The target is the basic form of pathogenesis-related protein 1-like, from rosids.

Target sequence: MGYSSKTFLFLCLVGLTLAHVSLAESSDVQDFLDAHNAARAEVGVGPISWNKTLEAYAQNYANQRRDCVLEHSNGPYSENICSGWSGFTALEAVKMFVDEKQFYDYKSNKCVKDECRHYTQVIWKDTTSLGCAKVRCHSGGIFVTCNYSPPGNNDGERPY

Starting nanobody sequence: QVQLVESGGGPVEAGGSLRLSCAASGRTLSSYALAWFRQAPGKEREFLSVLRWSSGSTSIADSVKGRFTMSRDPAKITVYLQMNGLKPEDTAVYYCAAIRVMALQGGRLRGGEYDWGQGTQVTVSS

Here is the predicted structure of the unmutated complex.
Amino acid sequence: MGYSSKTFLFLCLVGLTLAHVSLAESSDVQDFLDAHNAARAEVGVGPISWNKTLEAYAQNYANQRRDCVLEHSNGPYSENICSGWSGFTALEAVKMFVDEKQFYDYKSNKCVKDECRHYTQVIWKDTTSLGCAKVRCHSGGIFVTCNYSPPGNNDGERPY
Amino acid sequence: QVQLVESGGGPVEAGGSLRLSCAASGRTLSSYALAWFRQAPGKEREFLSVLRWSSGSTSIADSVKGRFTMSRDPAKITVYLQMNGLKPEDTAVYYCAAIRVMALQGGRLRGGEYDWGQGTQVTVSS
Repeated sequence: MGYSSKTFLFLCLVGLTLAHVSLAESSDVQDFLDAHNAARAEVGVGPISWNKTLEAYAQNYANQRRDCVLEHSNGPYSENICSGWSGFTALEAVKMFVDEKQFYDYKSNKCVKDECRHYTQVIWKDTTSLGCAKVRCHSGGIFVTCNYSPPGNNDGERPY
Repeated sequence: QVQLVESGGGPVEAGGSLRLSCAASGRTLSSYALAWFRQAPGKEREFLSVLRWSSGSTSIADSVKGRFTMSRDPAKITVYLQMNGLKPEDTAVYYCAAIRVMALQGGRLRGGEYDWGQGTQVTVSS
């Protein structure tokens, strides 16, 4: 009774832990997702999901940007782009976007004192899909693009 | 444009220390990094260090790691380069630079262009 119940629970936990460790724990995908979803949870909006179509779009565009030039792709998705130096991580990239929350005034729905629209896209309630990529540039820097669907930051609309 | 004014250069003896300052103005820096470069006579401009303004996070070139450190004072909107154990080969004009590290939303501004200060001379005597 007790021995069999503990053995069953242990096997289920081990199975779940192994699958979790093998797939998600240290990947850039999970880091991008977790950082987005932490910011979204802070303001009470639902989580965003990874989307392979957006990921492929982001990767294809990032491959064109090995010059590290911060230029938008001008495609059908909303897009947050940043760069950093050797060792720049997915977590650092999303933190740069989310740190703009200090400039977002919820009551007026406006950016005050500086840019805030990278942050408002991260927490955009009606955006459901995320795909990001990062590449090493020829200079040794890192280019990061994140793409969002449906697009956020629509004029006259509120992120939440 | 970010305006940058370097100061703190001058003559120094080998083994000595200097602290360079770079005061920034003209824009809010939240989407910028500030960097130090140097250019010795007859050589190309060399990257030394960079600081992301929003976080204060820094990176430093291997060639000066352990001797140079970068920091900021948010209240004065100023970054510093602390240079220790100076050698004659550190003689150069030292430049502060600013670069946007995020693409603007709703615009077509390109990153990748530095706004440069005028430079400050450091001369290390043997």

Every structure and binding effect here is predicted by computer, not measured in a lab.

The first variant makes two swaps in the nanobody's CDR3 loop, L104N and Q105T (numbering is sequential along each chain). Leu104 rests against the target's Glu115 and hydrogen-bonds through its backbone to His72. Gln105 hydrogen-bonds to the target's Asn80 and the backbone of Glu79, and lies against Arg117 and His118. The pair ranks worse than the starting design. No reliable binding pose emerges, so neither swap can be singled out, though threonine may be too short to reach glutamine's partners.

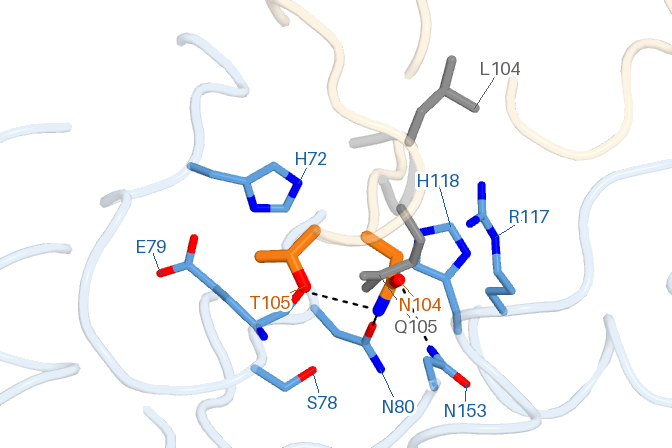
L104N and Q105T near the target's His72, Asn80 and Arg117, with old side chains in gray, new ones in orange and target residues in blue. Here and below, any dashes link polar atoms that lie close in one sampled model; some don't hold up in repeat predictions, and the text doesn't count them.

In CDR1, T28H replaces a threonine that hydrogen-bonds to the backbone of the target's Lys113 and touches Asp114. The result is a predicted gain, and this variant becomes the running best. His28 lies against the target's Glu115, while the binder's neighboring Leu29 gains a backbone hydrogen bond to the target's Asp114. The benefit may come as much from how the loop settles against this acidic stretch as from histidine itself.

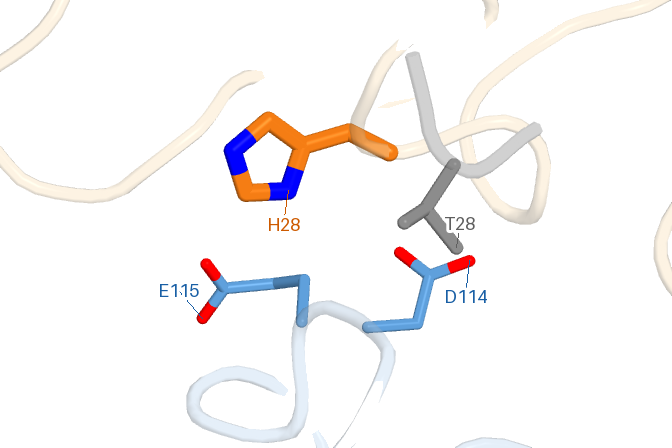
T28H beside the target's Asp114 and Glu115, with the old binder overlaid on the new pose.

L104H changes only the leucine that meets the target's His72 and Glu115. It ranks about the same as the running best and is not kept. The pose shifts: His104 touches the target's Leu70, His72 and Ile81, hydrogen-bonds to His72, and uses its backbone to bond with Ile81 and His118. The binder also gains contact with the target's Trp85, but its Leu29 and Ser30 lose their hydrogen bonds to Asp114. These changes plausibly cancel out.

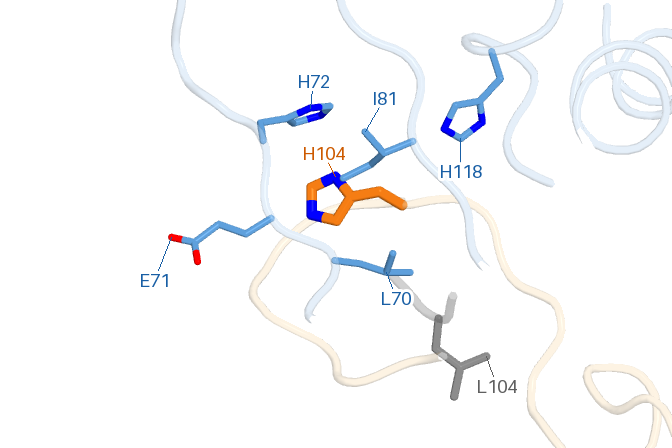
L104H among the target's Leu70, His72, Ile81 and His118, with the old binder overlaid on the new pose.

Over in CDR2, R52S shortens an arginine that stretches across the target's Trp85, Phe88 and Met96. The ranking hardly moves, so arginine stays. Of those partners, Ser52 reaches only Trp85. Arginine's extra reach seems to be worth little, perhaps because holding a charge against a nonpolar patch offsets the benefit of covering it.

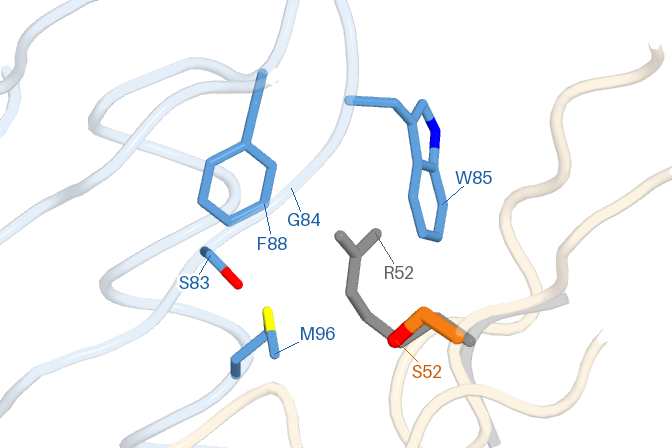
R52S next to the target's Trp85, Phe88 and Met96.

R100K trades one positive side chain for another in CDR3, where Arg100 only grazes the target's Leu70 and Ser83. The predicted loss is large, and the variant has no dependable pose. Such light contacts do not explain the drop. Arginine's branched tip may help hold the loop in shape through hydrogen bonds that lysine cannot reproduce.

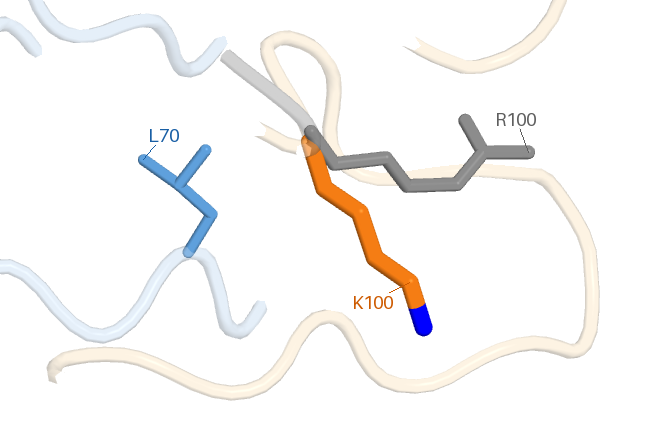
R100K near the target's Leu70.

The next variant combines V101G and L109F. The binder's Val101 pairs backbone to backbone with the target's Ser83, on a strand, and presses against Met96, while its Leu109 just brushes the target's Leu70. Together the swaps rank far worse, with no convincing placement on the target. Glycine removes a nonpolar side chain and loosens the backbone, which could undermine the strand pairing, but the bulkier phenylalanine may share the blame.

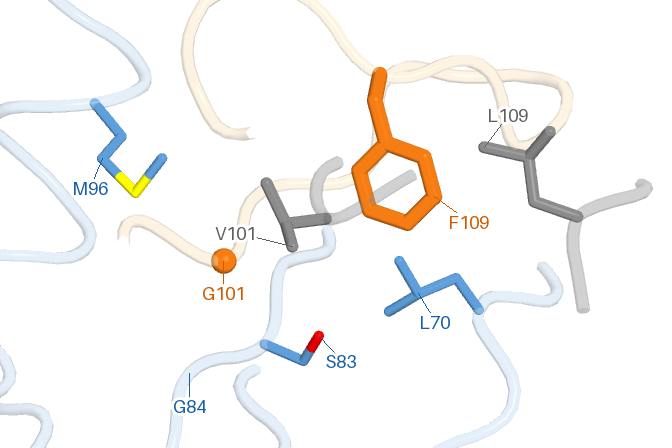
V101G and L109F with the target's Leu70, Ser83 and Met96.

S30H and S57F replace a serine in each of CDR1 and CDR2. Ser30 hydrogen-bonds to the target's Asp114 through both backbone and side chain, and Ser57 makes only glancing contact with the target's Trp85. This comes out as a predicted loss. His30 now leans on the target's Glu100 and Phe103, and Phe57 meets Trp85. The new packing may not repay the lost bonds to Asp114, although either swap could be responsible.

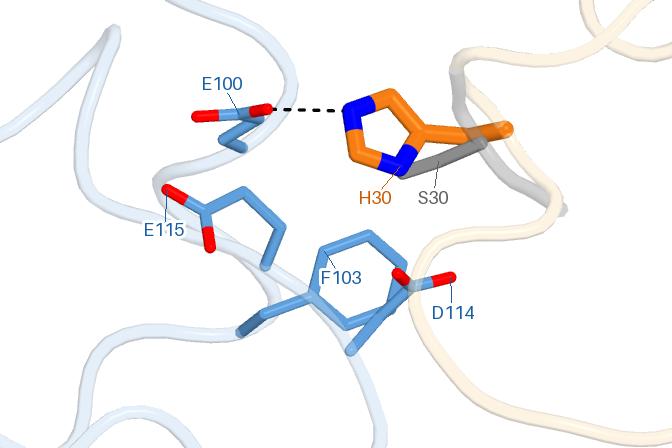
S30H beside the target's Glu100, Phe103 and Asp114.

L51F enlarges a CDR2 leucine that scarcely reaches the target's Trp85. The variant ranks far worse, and its pose is uncertain. The target contacts offer little explanation. In nanobodies this position usually points into the binder's own core, so a rigid ring could disturb the footing of CDR2.

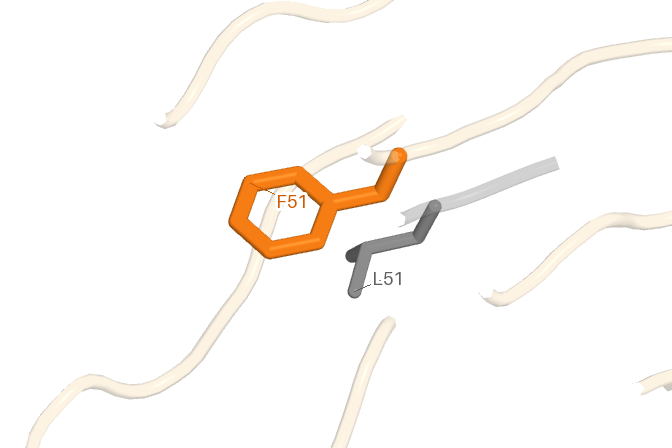
L51F, with no target residue close enough to draw.

R100E reverses the charge of the CDR3 arginine that skims the target's Leu70 and Ser83. A large predicted loss follows, with no trustworthy pose. Glutamate could be unwelcome near a site rich in acidic residues, but charge alone cannot account for lysine failing too. A structural role specific to arginine would fit both results.

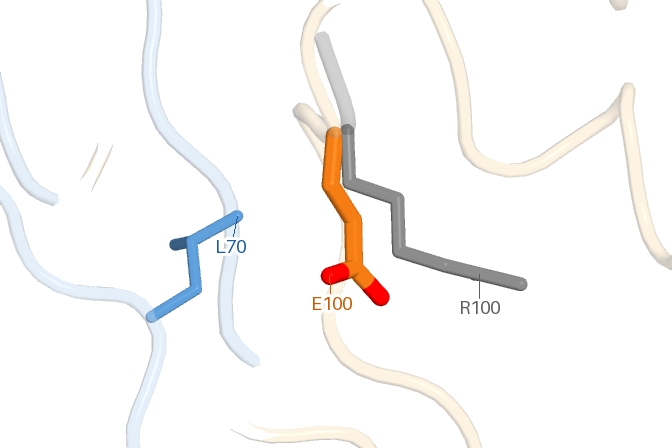
R100E near the target's Leu70.

Back in CDR1, S31G removes a small side chain that lightly touches the target's Glu100. It ranks worse, and the binder cannot be placed reliably. So faint a contact is unlikely to be the whole cause. Glycine's flexibility may make the loop harder to hold in its binding shape.

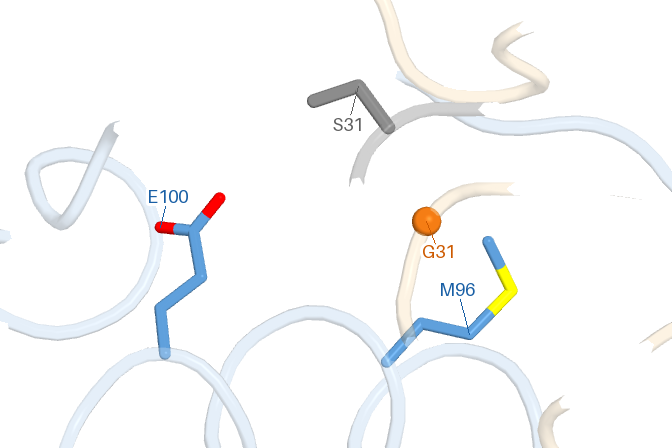
S31G near the target's Met96 and Glu100.

One position earlier, S30F puts an aromatic ring in place of the serine that hydrogen-bonds to the target's Asp114. The predicted gain is large, and S30F joins T28H in the running best. Phe30 keeps the backbone bond to Asp114 and settles against Asp99, Glu100 and Phe103 on a target helix, although the binder's Val101 loses touch with the target's Met96. Burying a ring against Phe103 and the carbon stems of the acidic residues probably outweighs serine's lost side-chain bond. Histidine reaches part of the same patch in the earlier variant, but it is more polar, lacks the backbone bond and comes with a second swap.

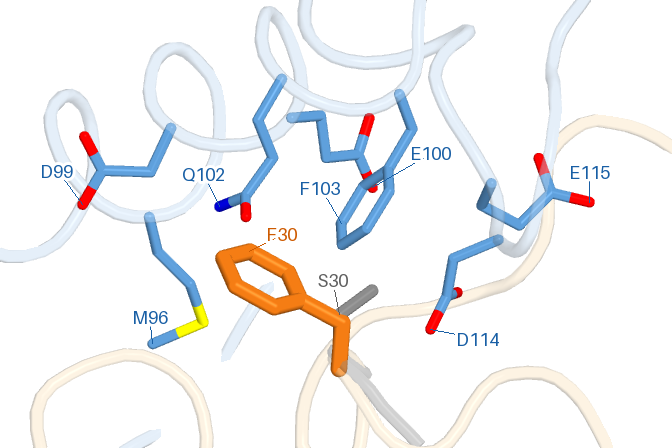
S30F with the target's Asp99, Glu100, Phe103 and Asp114.

H28T and R52M come as a pair. In the running best, His28 now only brushes the target's Asp114 and Glu115, while Arg52 still spans the target's Trp85, Phe88 and Met96. The variant ranks better, and both swaps are carried forward. The restored Thr28 hydrogen-bonds to the target's Asp114, and Met52 fits against the target's Gly84, Trp85 and Met96.

Elsewhere, the binder's Val101 picks up the target's Trp85 and Met96, and its Met102 picks up Glu100. In exchange, the binder's Leu29 and Phe30 give up their backbone bonds to Asp114, and its Ser59 leaves Trp85. Uncharged, flexible methionine plausibly suits this nonpolar patch, and histidine may have little left to offer once Phe30 is present, but the credit cannot be divided between the swaps.

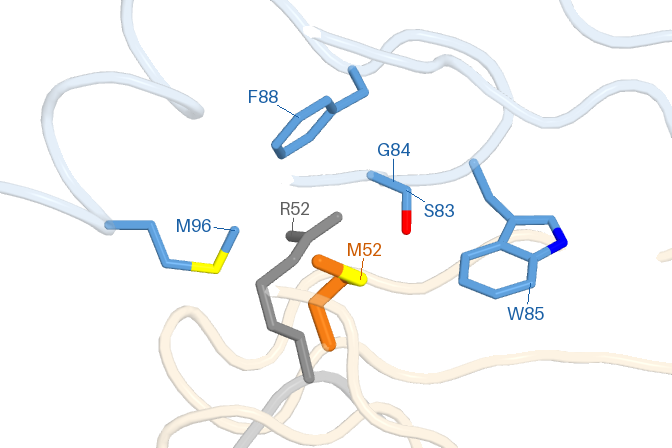
R52M beside the target's Gly84, Trp85, Phe88 and Met96.

L104A and L109F shrink one CDR3 leucine and enlarge another. Leu104 touches the target's Glu115 and bonds through its backbone to His72, and Leu109 now rests on the target's Leu70. The combination brings a large predicted loss. In a shifted pose, Ala104 makes backbone hydrogen bonds to the target's Ile81 and His118, and Phe109 makes one to Leu70. The binder's Val101 and Met102 also find new contacts, but its Thr28 loses the bond to the target's Asp114, and Phe30 slips off Asp99 and Glu100. The rearrangement seems to cost more at CDR1 than it earns at CDR3, whichever swap drives it.

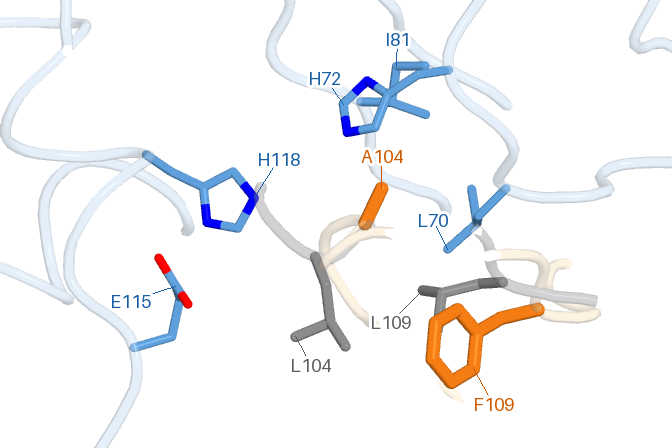
L104A and L109F among the target's Leu70, His72, Ile81 and His118.

V101E introduces a charge where valine pairs with the backbone of the target's Ser83 and nestles against Trp85 and Met96. It ranks far worse and yields no clear pose. Glutamate would probably have to shed water to enter this nonpolar spot, with no positive partner to compensate. The earlier glycine variant is also consistent with a need for a hydrophobic side chain here.

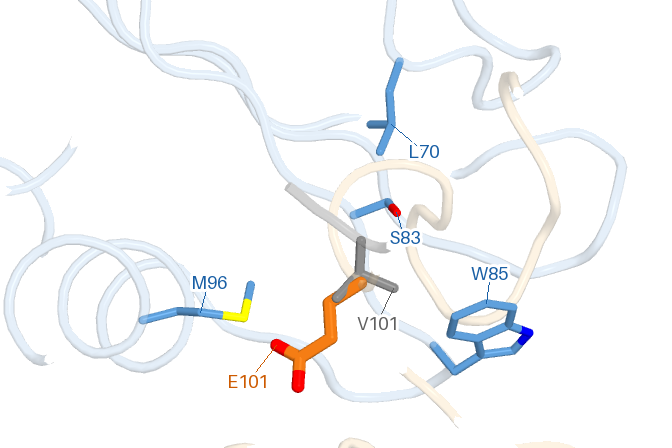
V101E with the target's Ser83, Trp85 and Met96.

M102W and Y114I both alter CDR3. Met102 sits among the target's helical residues Met96, Phe97, Glu100 and His118, whereas the binder's Tyr114 has no consistent contact with the target. The outcome is a large predicted loss, without a reliable pose to inspect. Tryptophan may be too broad and stiff for a pocket that methionine can bend into, though losing the tyrosine could also unsettle the loop.

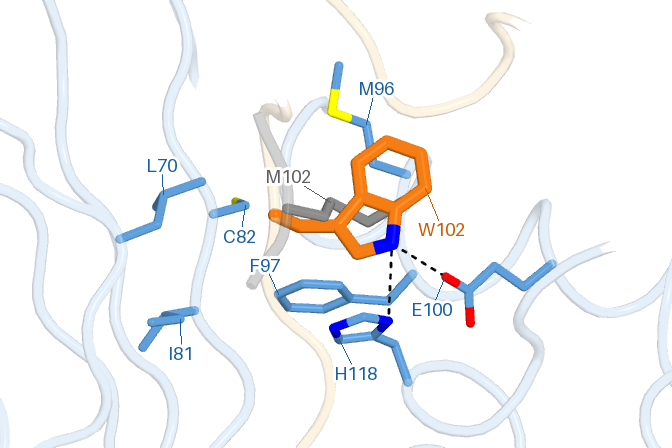
M102W among the target's Met96, Phe97, Glu100 and His118.

The best design overall is the one produced by H28T and R52M. Because position 28 is back to threonine, it differs from the start only by S30F and R52M. It ranks far better than the starting nanobody, and its interface is predicted with confidence.

Final sequence: QVQLVESGGGPVEAGGSLRLSCAASGRTLFSYALAWFRQAPGKEREFLSVLMWSSGSTSIADSVKGRFTMSRDPAKITVYLQMNGLKPEDTAVYYCAAIRVMALQGGRLRGGEYDWGQGTQVTVSS

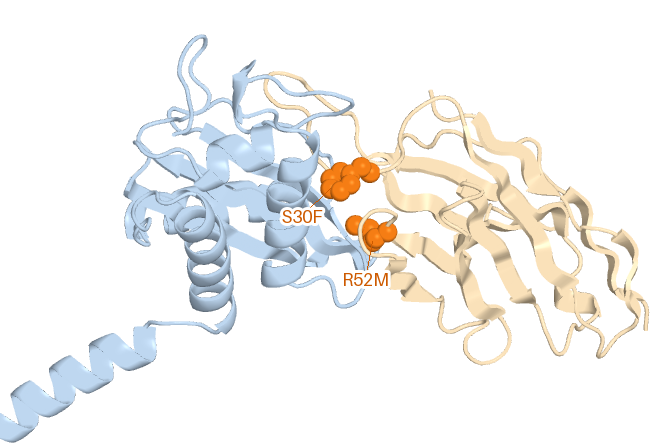
The final complex, with the target in pale blue, the binder in pale orange and the S30F and R52M side chains as orange spheres.

The predictions favor a binder whose CDR3 lies along the target's strand, with Val101 and Ala103 pairing backbone to backbone with the target's Ser83 and Ile81. Position 101 appears to need a compact hydrophobic side chain, and flexible methionine at 102 fits the pocket by the target's Phe97 and His118. The binder's Leu104 bonds through its backbone to the target's His72, with histidine a tolerated substitute, while the long, polar Gln105 reaches the target's Glu79 and Asn80.

Around that core, the clearest predicted gain comes from phenylalanine at binder position 30, against the target helix bearing Phe103. Methionine at 52, beside the target's Trp85 and Met96, is favored in combination with a threonine at 28 that bonds to the target's Asp114. The predictions argue against a negative charge at 101 and glycine at 31, and less certainly, since the swaps come in pairs, against glycine at 101 or bulky rings at 102 and 109. They also favor keeping the binder's Leu51 and Arg100, which hardly touch the target but may hold the binding loops in shape.